Side-chain choices in a minibinder for a bacterial response regulator

A lone tryptophan sits in the binding site of this target, a DNA-binding response regulator from Pseudomonadales, on one of several largely hydrophobic strand segments. The binder is a 63-residue miniprotein. All structures and changes in binding described here come from computation, with nothing measured at the bench.

Target sequence: MFFRHFLGEHSQVQLCVAAFGGKCQRTDLWLLDAGQCEPQALAEFIEQHDDGAPFALVNITPAQAEWLVDRHPTIRGVFYSQATREQLLSGIMALIEGGDWLPRALMERMLAELRRARQQAESKTELTLREREILSLAGKGLSNAEIAAQLCLSPHTIKSHIHNLLRKLGASNRAEAAFLLRDRLDWSESCRA

Starting binder: GPAKITRVVNKEALLREALKHDFKTKKQLENWIKMMADGLKNFSVFPDDLDSLWADYQAKKAQ

Structure prediction before any mutation:
């Protein structure tokens, strides 16, 4: 009710009302009224109208918002029931201009998840100490059997390590991997302390 | 032109709210929906949604 009166005085917007399951019209922003709606009905609507226009959720609980936002990156706005008139207008205008409007706690959680995912991806592409040892010996021309003997590992273990380091380096073969490592080793040796 | 915002509502929730009012005509129901949509320019209610809602309203009021 409160947000309706404020928008009515703002000539930059045109508000239409539709029901879930009704005919779709072209729009610049979807405002999904979550009041008395099952989260699955909201999710279904979003999936059926994935046409580039952003979604905002209104009258939604924090738990429902988290569930939906985790599943649907096209949800760019969330307004809890305590949002002020000015917050609603500012948020809606930001969404129309291509921005996001998420409650601080939700945005902080999403940012923390993004940082963890980036950190995990970086650790998956970093060579282990064992992988560096194996690649260094391979670069000196040792066979897998010679490397296995020198490190007291099985040839199967060496083959597995070479497979993993090739994947981490994006190399097609051990010669390419040794070439790529040479560039990294030169940098590492220049930092001798 | 102005940005078009579409508010999507639960039809049963809208009907429940409408039943708190004594509408004599479909036009009165439509005007009430327009008031709830904050009176913005170029507001419209899809004809199929309005007809369906009015029929449901009349059926419920008759009970």
């Amino acid at each position: 009710m409160f947000f309706r009166h404020f928008l009515g005085e703002h000539s930059q917007v045109q508000l239409c009302v539709a029901a879930f399951g009704g005919k779709c019209q072209r729009t610049d922003l979807w405002l999904l009224d979550a009041g008395q709606c099952e989260p699955q009905a909201l999710a279904e609507f979003i999936e059926q109208h994935d046409d580039g226009a952003p979604f905002a959720l209104v009258n939604i609980t924090p738990a429902q918002a988290e569930w939906l936002v985790d599943r649907h990156p096209t949800i760019r706005g969330v307004f809890y029931s305590q949002a002020t008139r000015e917050q609603l207008l500012s948020g809606i205008m930001a969404l129309i201009e291509g921005g996001d409007w998420l409650p601080r706690a939700l945005m902080e959680r999403m940012l923390a998840e993004l940082r963890r995912a980036r950190q995990q991806a970086e650790s998956k592409t970093e060579l282990t100490l064992r992988e560096r040892e194996i690649l260094s010996l391979a670069g000196k021309g040792l066979s897998n059997a010679e490397i296995a003997a020198q490190l007291c590992l099985s040839p199967h273990t060496i083959k597995s390590h070479i497979h993993n380091l090739l994947r981490k380096l994006g190399a097609s073969n051990r010669a390419e991997a040794a070439f790529l490592l040479r560039d990294r080793l030169d940098w590492s040796e220049s930092c001798r302390a | 032109g102005p940005a078009k915002i579409t508010r999507v509502v639960n039809k049963e929730a809208l009907l429940r709210e409408a039943l708190k009012h004594d509408f004599k005509t479909k036009k009165q129901l439509e005007n009430w929906i327009k008031m709830m949509a904050d009176g913005l320019k170029n507001f419209s209610v899809f004809p199929d949604d309005l007809d369906s809602l009015w029929a449901d309203y009349q059926a419920k009021k008759a009970q």

At the start, the binder's first strand makes backbone hydrogen bonds with two stretches of the target, Gln12 to Phe20 and Asp28 to Asp33. Binder Thr6 and Val8 rest against the tryptophan, Trp30. Each design is built on and compared with the baseline, the best sequence up to that point.

1. What happens with R7L in the first strand and L14V in the first helix? The pair is predicted to be beneficial and enters the baseline. Binder Leu7 gives up arginine's salt bridge to target Asp33, keeps target Phe3 and Leu31, and adds Phe6. Val14 reaches target Phe2, where leucine had no steady partner, and binder Ile33 and Met36 meet target Phe3. Extra hydrophobic packing may outweigh the lost charge pair, though neither mutation can be credited alone.

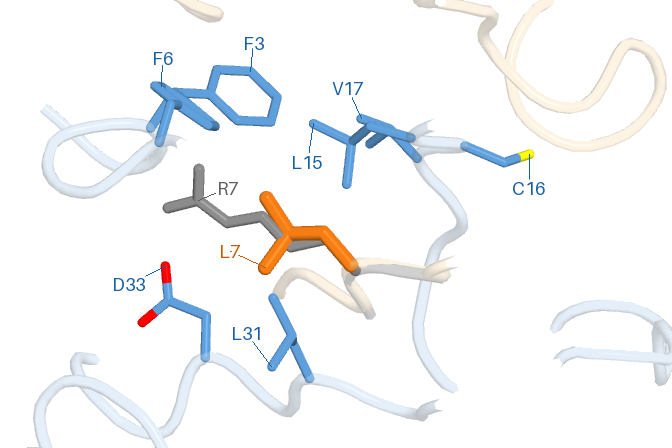
R7L, with the old side chain gray, the new one orange, and target residues including Phe3, Phe6, Leu31 and Asp33 blue. The close-ups each come from a single predicted structure, whose polar contacts are dashed; a bond that most other predictions lack is treated as absent in the text.

2. How does the second strand respond to F43V? This mutation is expected to enhance affinity, and it is kept. Phenylalanine touched target Leu15 and Val17; valine touches only Leu15. Binder Ile33 shifts to target Val17, while some packing on target Phe3 and Phe6 disappears. A compact, beta-branched residue generally suits a strand, which may matter more here than the ring's reach.

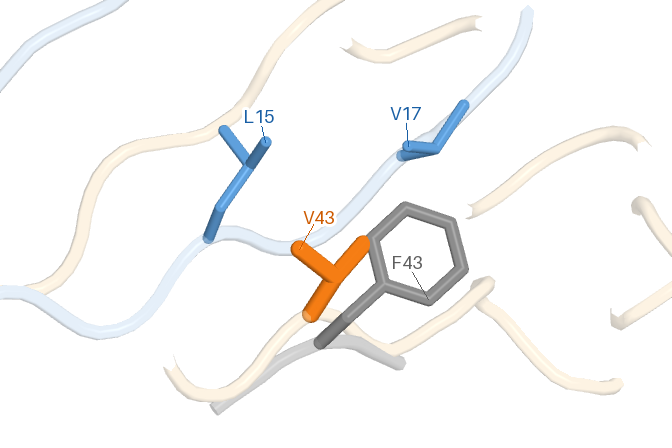
F43V beside target Leu15 and Val17.

3. What about V8F in the first strand, together with K41Y in a loop? The design ranks worse and is set aside. Binder Phe8 retains valine's contacts with target Ala19, Phe20, Trp30, Leu32 and Phe45 and adds Ala18. Position 41 only grazes the target with either residue, and binder Lys4 loses its hydrogen bond to target Gln25. The ring may crowd the pocket, but the loop mutation could also be responsible.

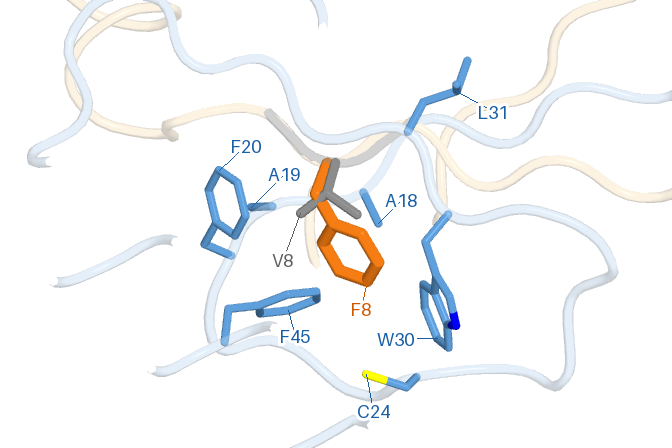
V8F among target Ala18, Ala19, Phe20, Trp30 and Phe45.

4. Where do A3L, at the start of the first strand, and the loop mutation K41I lead? They bring a predicted loss, so the baseline stands. Binder Leu3 keeps its backbone bonds but trades target Ile96 for Val13 and Asp28, while Ile41 meets target Phe3. Binder Pro2 loses target Val13, and Lys4 again loses target Gln25. Leucine may displace the strand's end, although its effect cannot be separated from that of replacing Lys41.

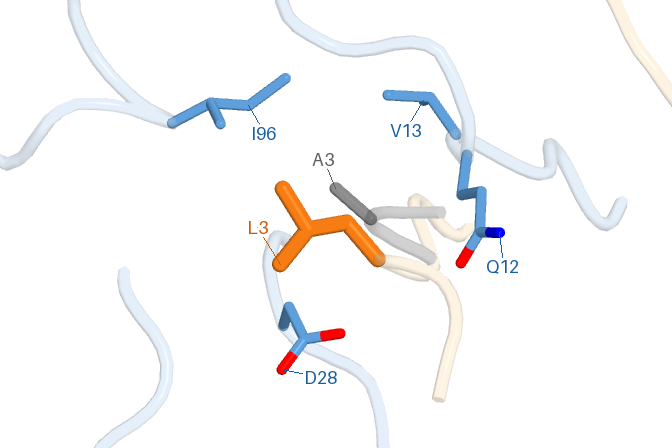
A3L with target Gln12, Val13, Asp28 and Ile96.

5. How does L7D, a negative charge in the first strand, fare? It is predicted to be strongly deleterious, and leucine stays. Aspartate preserves the backbone bonds and forms a salt bridge with target Arg4, but still lies against target Leu31. Binder Ile33 and Asp49 lose target Val17 and Ala18, respectively. A likely cost is stripping water from a carboxylate in hydrophobic surroundings, close to the like charge of target Asp33.

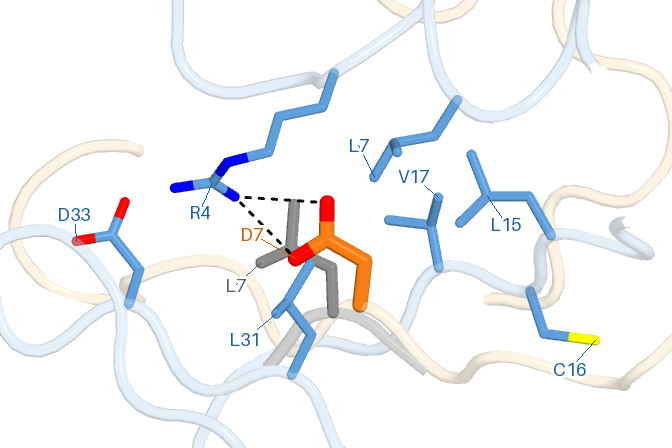
L7D near target Arg4, Leu15, Leu31 and Asp33.

6. What does one extra carbon do in V45L, on the second strand? It is expected to reduce affinity, so valine remains. Both residues contact target Val17, but with leucine present binder Ile33 leaves that residue. Binder Phe46 exchanges target Lys23 for Cys16, and the bond from Lys4 to target Gln25 goes. Leucine's different branching may unsettle its neighbours without gaining a partner of its own.

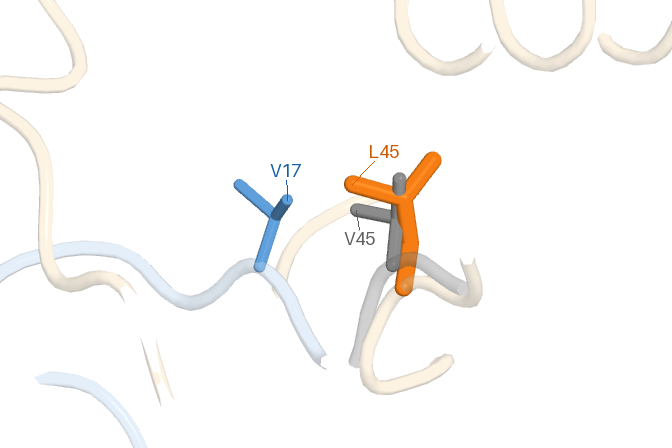
V45L against target Val17.

7. What follows when D38G removes a side chain from the loop after the second helix? The result is a predicted gain and a new baseline. In the preceding baseline, binder Asp38 forms a salt bridge with target Arg85; glycine merely brushes the target from Phe3 to Glu9. The contacts do not explain the gain, though glycine's backbone freedom may ease the turn.

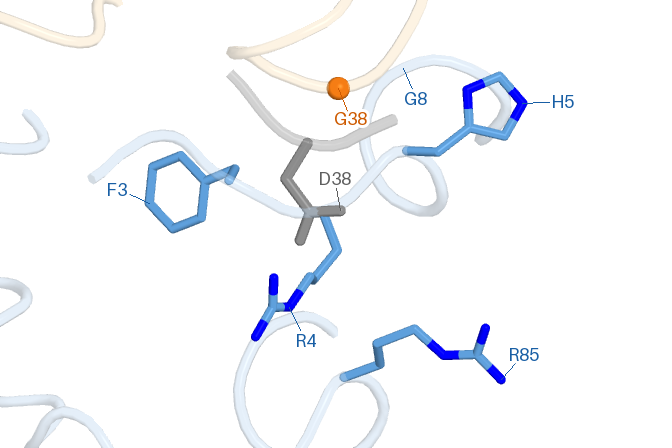
D38G with target Phe3, Arg4, His5, Gly8 and Arg85.

8. Back on the first strand, what does L7M do? It is predicted to be neutral and is not adopted. Methionine keeps leucine's backbone bonds and its contacts with target Phe3 and Leu31, and adds target Leu15. This spot appears to accept either hydrophobic shape.

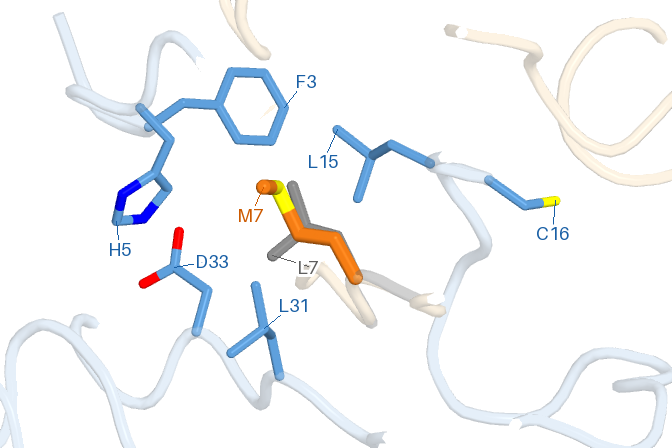
L7M among target Phe3, Leu15 and Leu31.

9. And if M36Q puts a polar group on the second helix? The design ranks about level with the baseline, which keeps methionine. Binder Met36 leans on target Phe2, whereas glutamine leans on target Met1. Contacts at this tip of the target chain may be too adaptable to demand a particular chemistry.

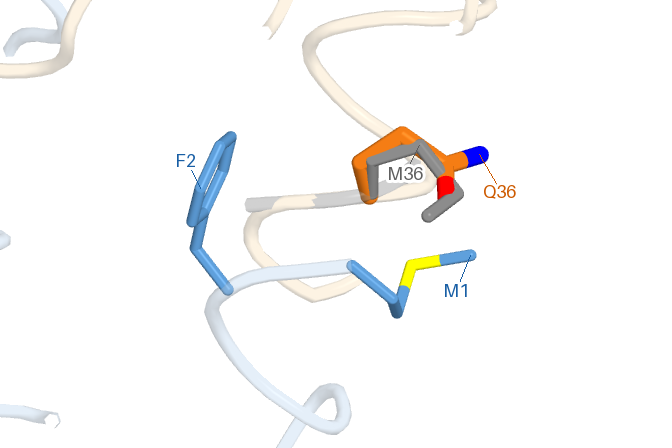
M36Q beside target Met1 and Phe2.

10. What comes of pairing A37Q in the second helix with D49F in the third? Together they are predicted to boost binding, and both carry forward. Where alanine hardly reached the target, Gln37 hydrogen-bonds to the backbone of target Phe3 and His5, touches Leu15, and pairs its own backbone with target Leu7 and Gly8. Binder Phe49 loses aspartate's hydrogen bond to target Ala19 but covers Val17 as well as Ala18 and Ala19. An amide suits exposed backbone and a ring suits a nonpolar patch, so either or both could contribute.

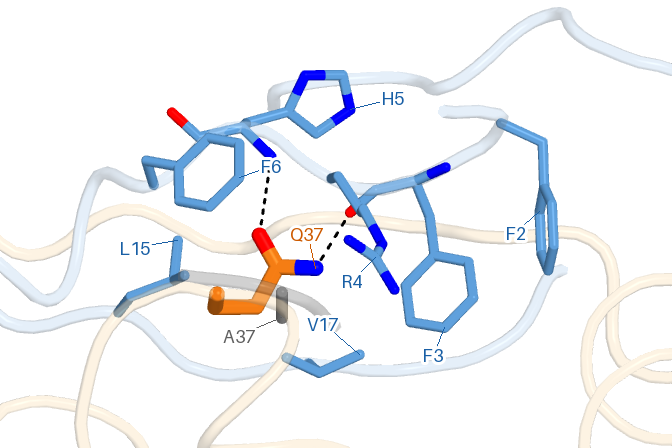
A37Q with target Phe3, His5, Leu15 and Val17.

11. What is the effect of trimming a loop ring with F46A? Predicted binding is essentially unchanged, and the baseline retains Phe46. Alanine loses target Cys16, Lys23 and Cys24, yet keeps Ala18 and the backbone bond to Val17. Despite its spread of contacts, the ring seems to add little.

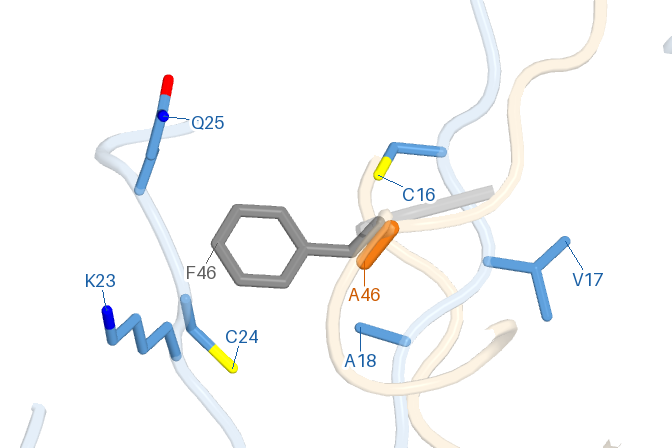
F46A near target Cys16, Val17, Ala18, Lys23 and Cys24.

12. What if Q37F in the second helix accompanies F46A? The combination is predicted to be neutral, and neither is kept. Binder Phe37 replaces glutamine's hydrogen bonds with packing on target Phe2 and Val17, while Gly38 picks up a backbone bond to target Gly8. Ala46 behaves as before. Since F46A alone changes little, glutamine's polar network appears replaceable.

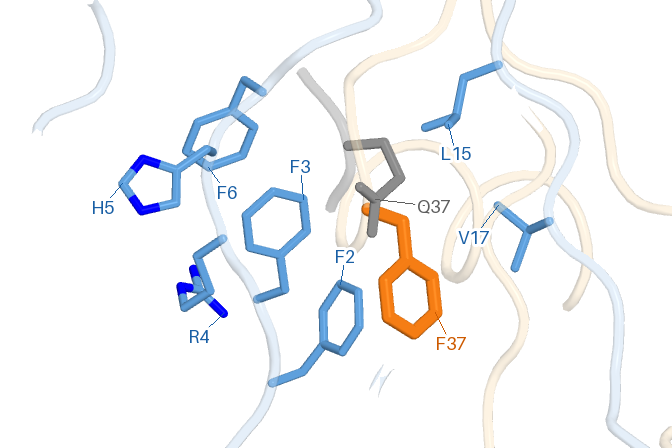
Q37F among target Phe2, Phe3, His5 and Val17.

13. How do T6Y and V8L, both on the first strand and facing target Trp30, compare with the baseline? They rank about the same, leaving it in place. Binder Tyr6 swaps a side-chain hydrogen bond to target Thr27 for one to the backbone of Gln25, and spreads over target Cys16, Ala18 and Cys24. Leu8 fills valine's pocket, touching target Ala18 instead of Ala19. The preserved backbone pairing may account for the tolerance, though opposing effects could also cancel.

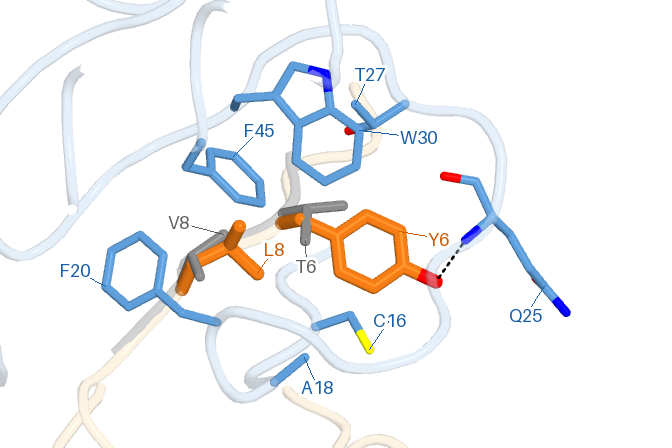
T6Y and V8L with target Phe20, Gln25, Thr27, Trp30 and Phe45.

14. What does that same pocket make of V8I? Neither gain nor loss is predicted, and valine stays. Isoleucine holds all of valine's contacts and adds target Ala18. There seems to be room for a slightly larger aliphatic group, but no reward for it.

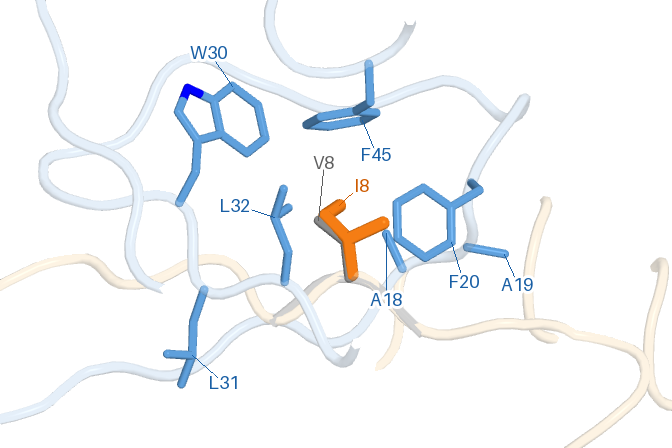
V8I among target Ala18, Phe20, Trp30, Leu32 and Phe45.

15. What results from V9I in the first strand plus G38R in the loop? The pair is predicted to diminish binding sharply and is dropped. Binder Ile9 keeps its backbone bonds and adds target Val17. Arg38 settles against target His5, while binder Leu7 loses that residue and Gln37 loses its bonds to target His5 and Leu7. Arginine may intrude where glycine left space, but crowding by isoleucine cannot be excluded.

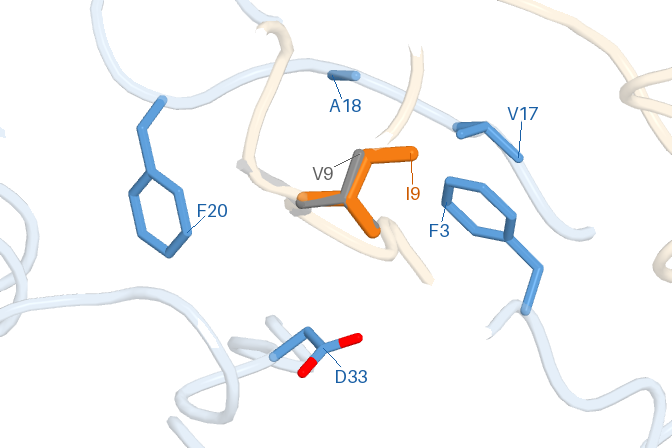
V9I near target Val17, Ala18 and Phe20.

The best overall is design 10, which carries R7L, L14V, A37Q, D38G, F43V and D49F. It ranks far better than the start, and its interface is predicted with confidence.

Final binder: GPAKITLVVNKEAVLREALKHDFKTKKQLENWIKMMQGGLKNVSVFPDFLDSLWADYQAKKAQ

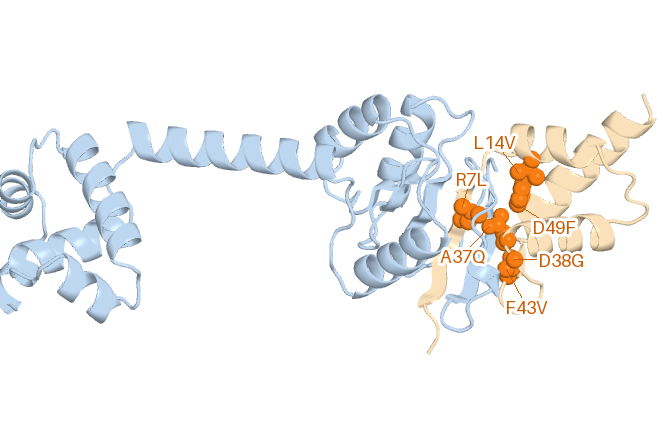
The final complex, with the target pale blue, the binder pale orange and side chains that differ from the start as orange spheres.

What, then, does this target want? The predictions favor a binder strand, positions 3 to 9, whose backbone pairs with the target on both sides. Binder Ile5 lies among target Val13, Leu15, Leu31 and Ile96. Position 7 suits leucine or methionine beside target Leu31, and position 8 suits valine or a similar aliphatic residue against target Phe20, Trp30 and Phe45.

Around that strand, the predictions favor valines at binder positions 43 and 45 and glycine at 38. Val14, Gln37 and Phe49 belong to favorable pairs, so their separate shares are unknown; they cover the target's N-terminal segment and its nonpolar stretch from Leu15 to Ala19. Binder positions 36, 37 and 46 appear tolerant of the alternatives tried.

The clearest things to avoid are aspartate at binder position 7 and, less severely, leucine at 45. The predictions also disfavor V8F with K41Y, A3L with K41I, and especially V9I with G38R. Here, an added contact or salt bridge is a poorer guide to predicted affinity than how well a side chain fits its surroundings.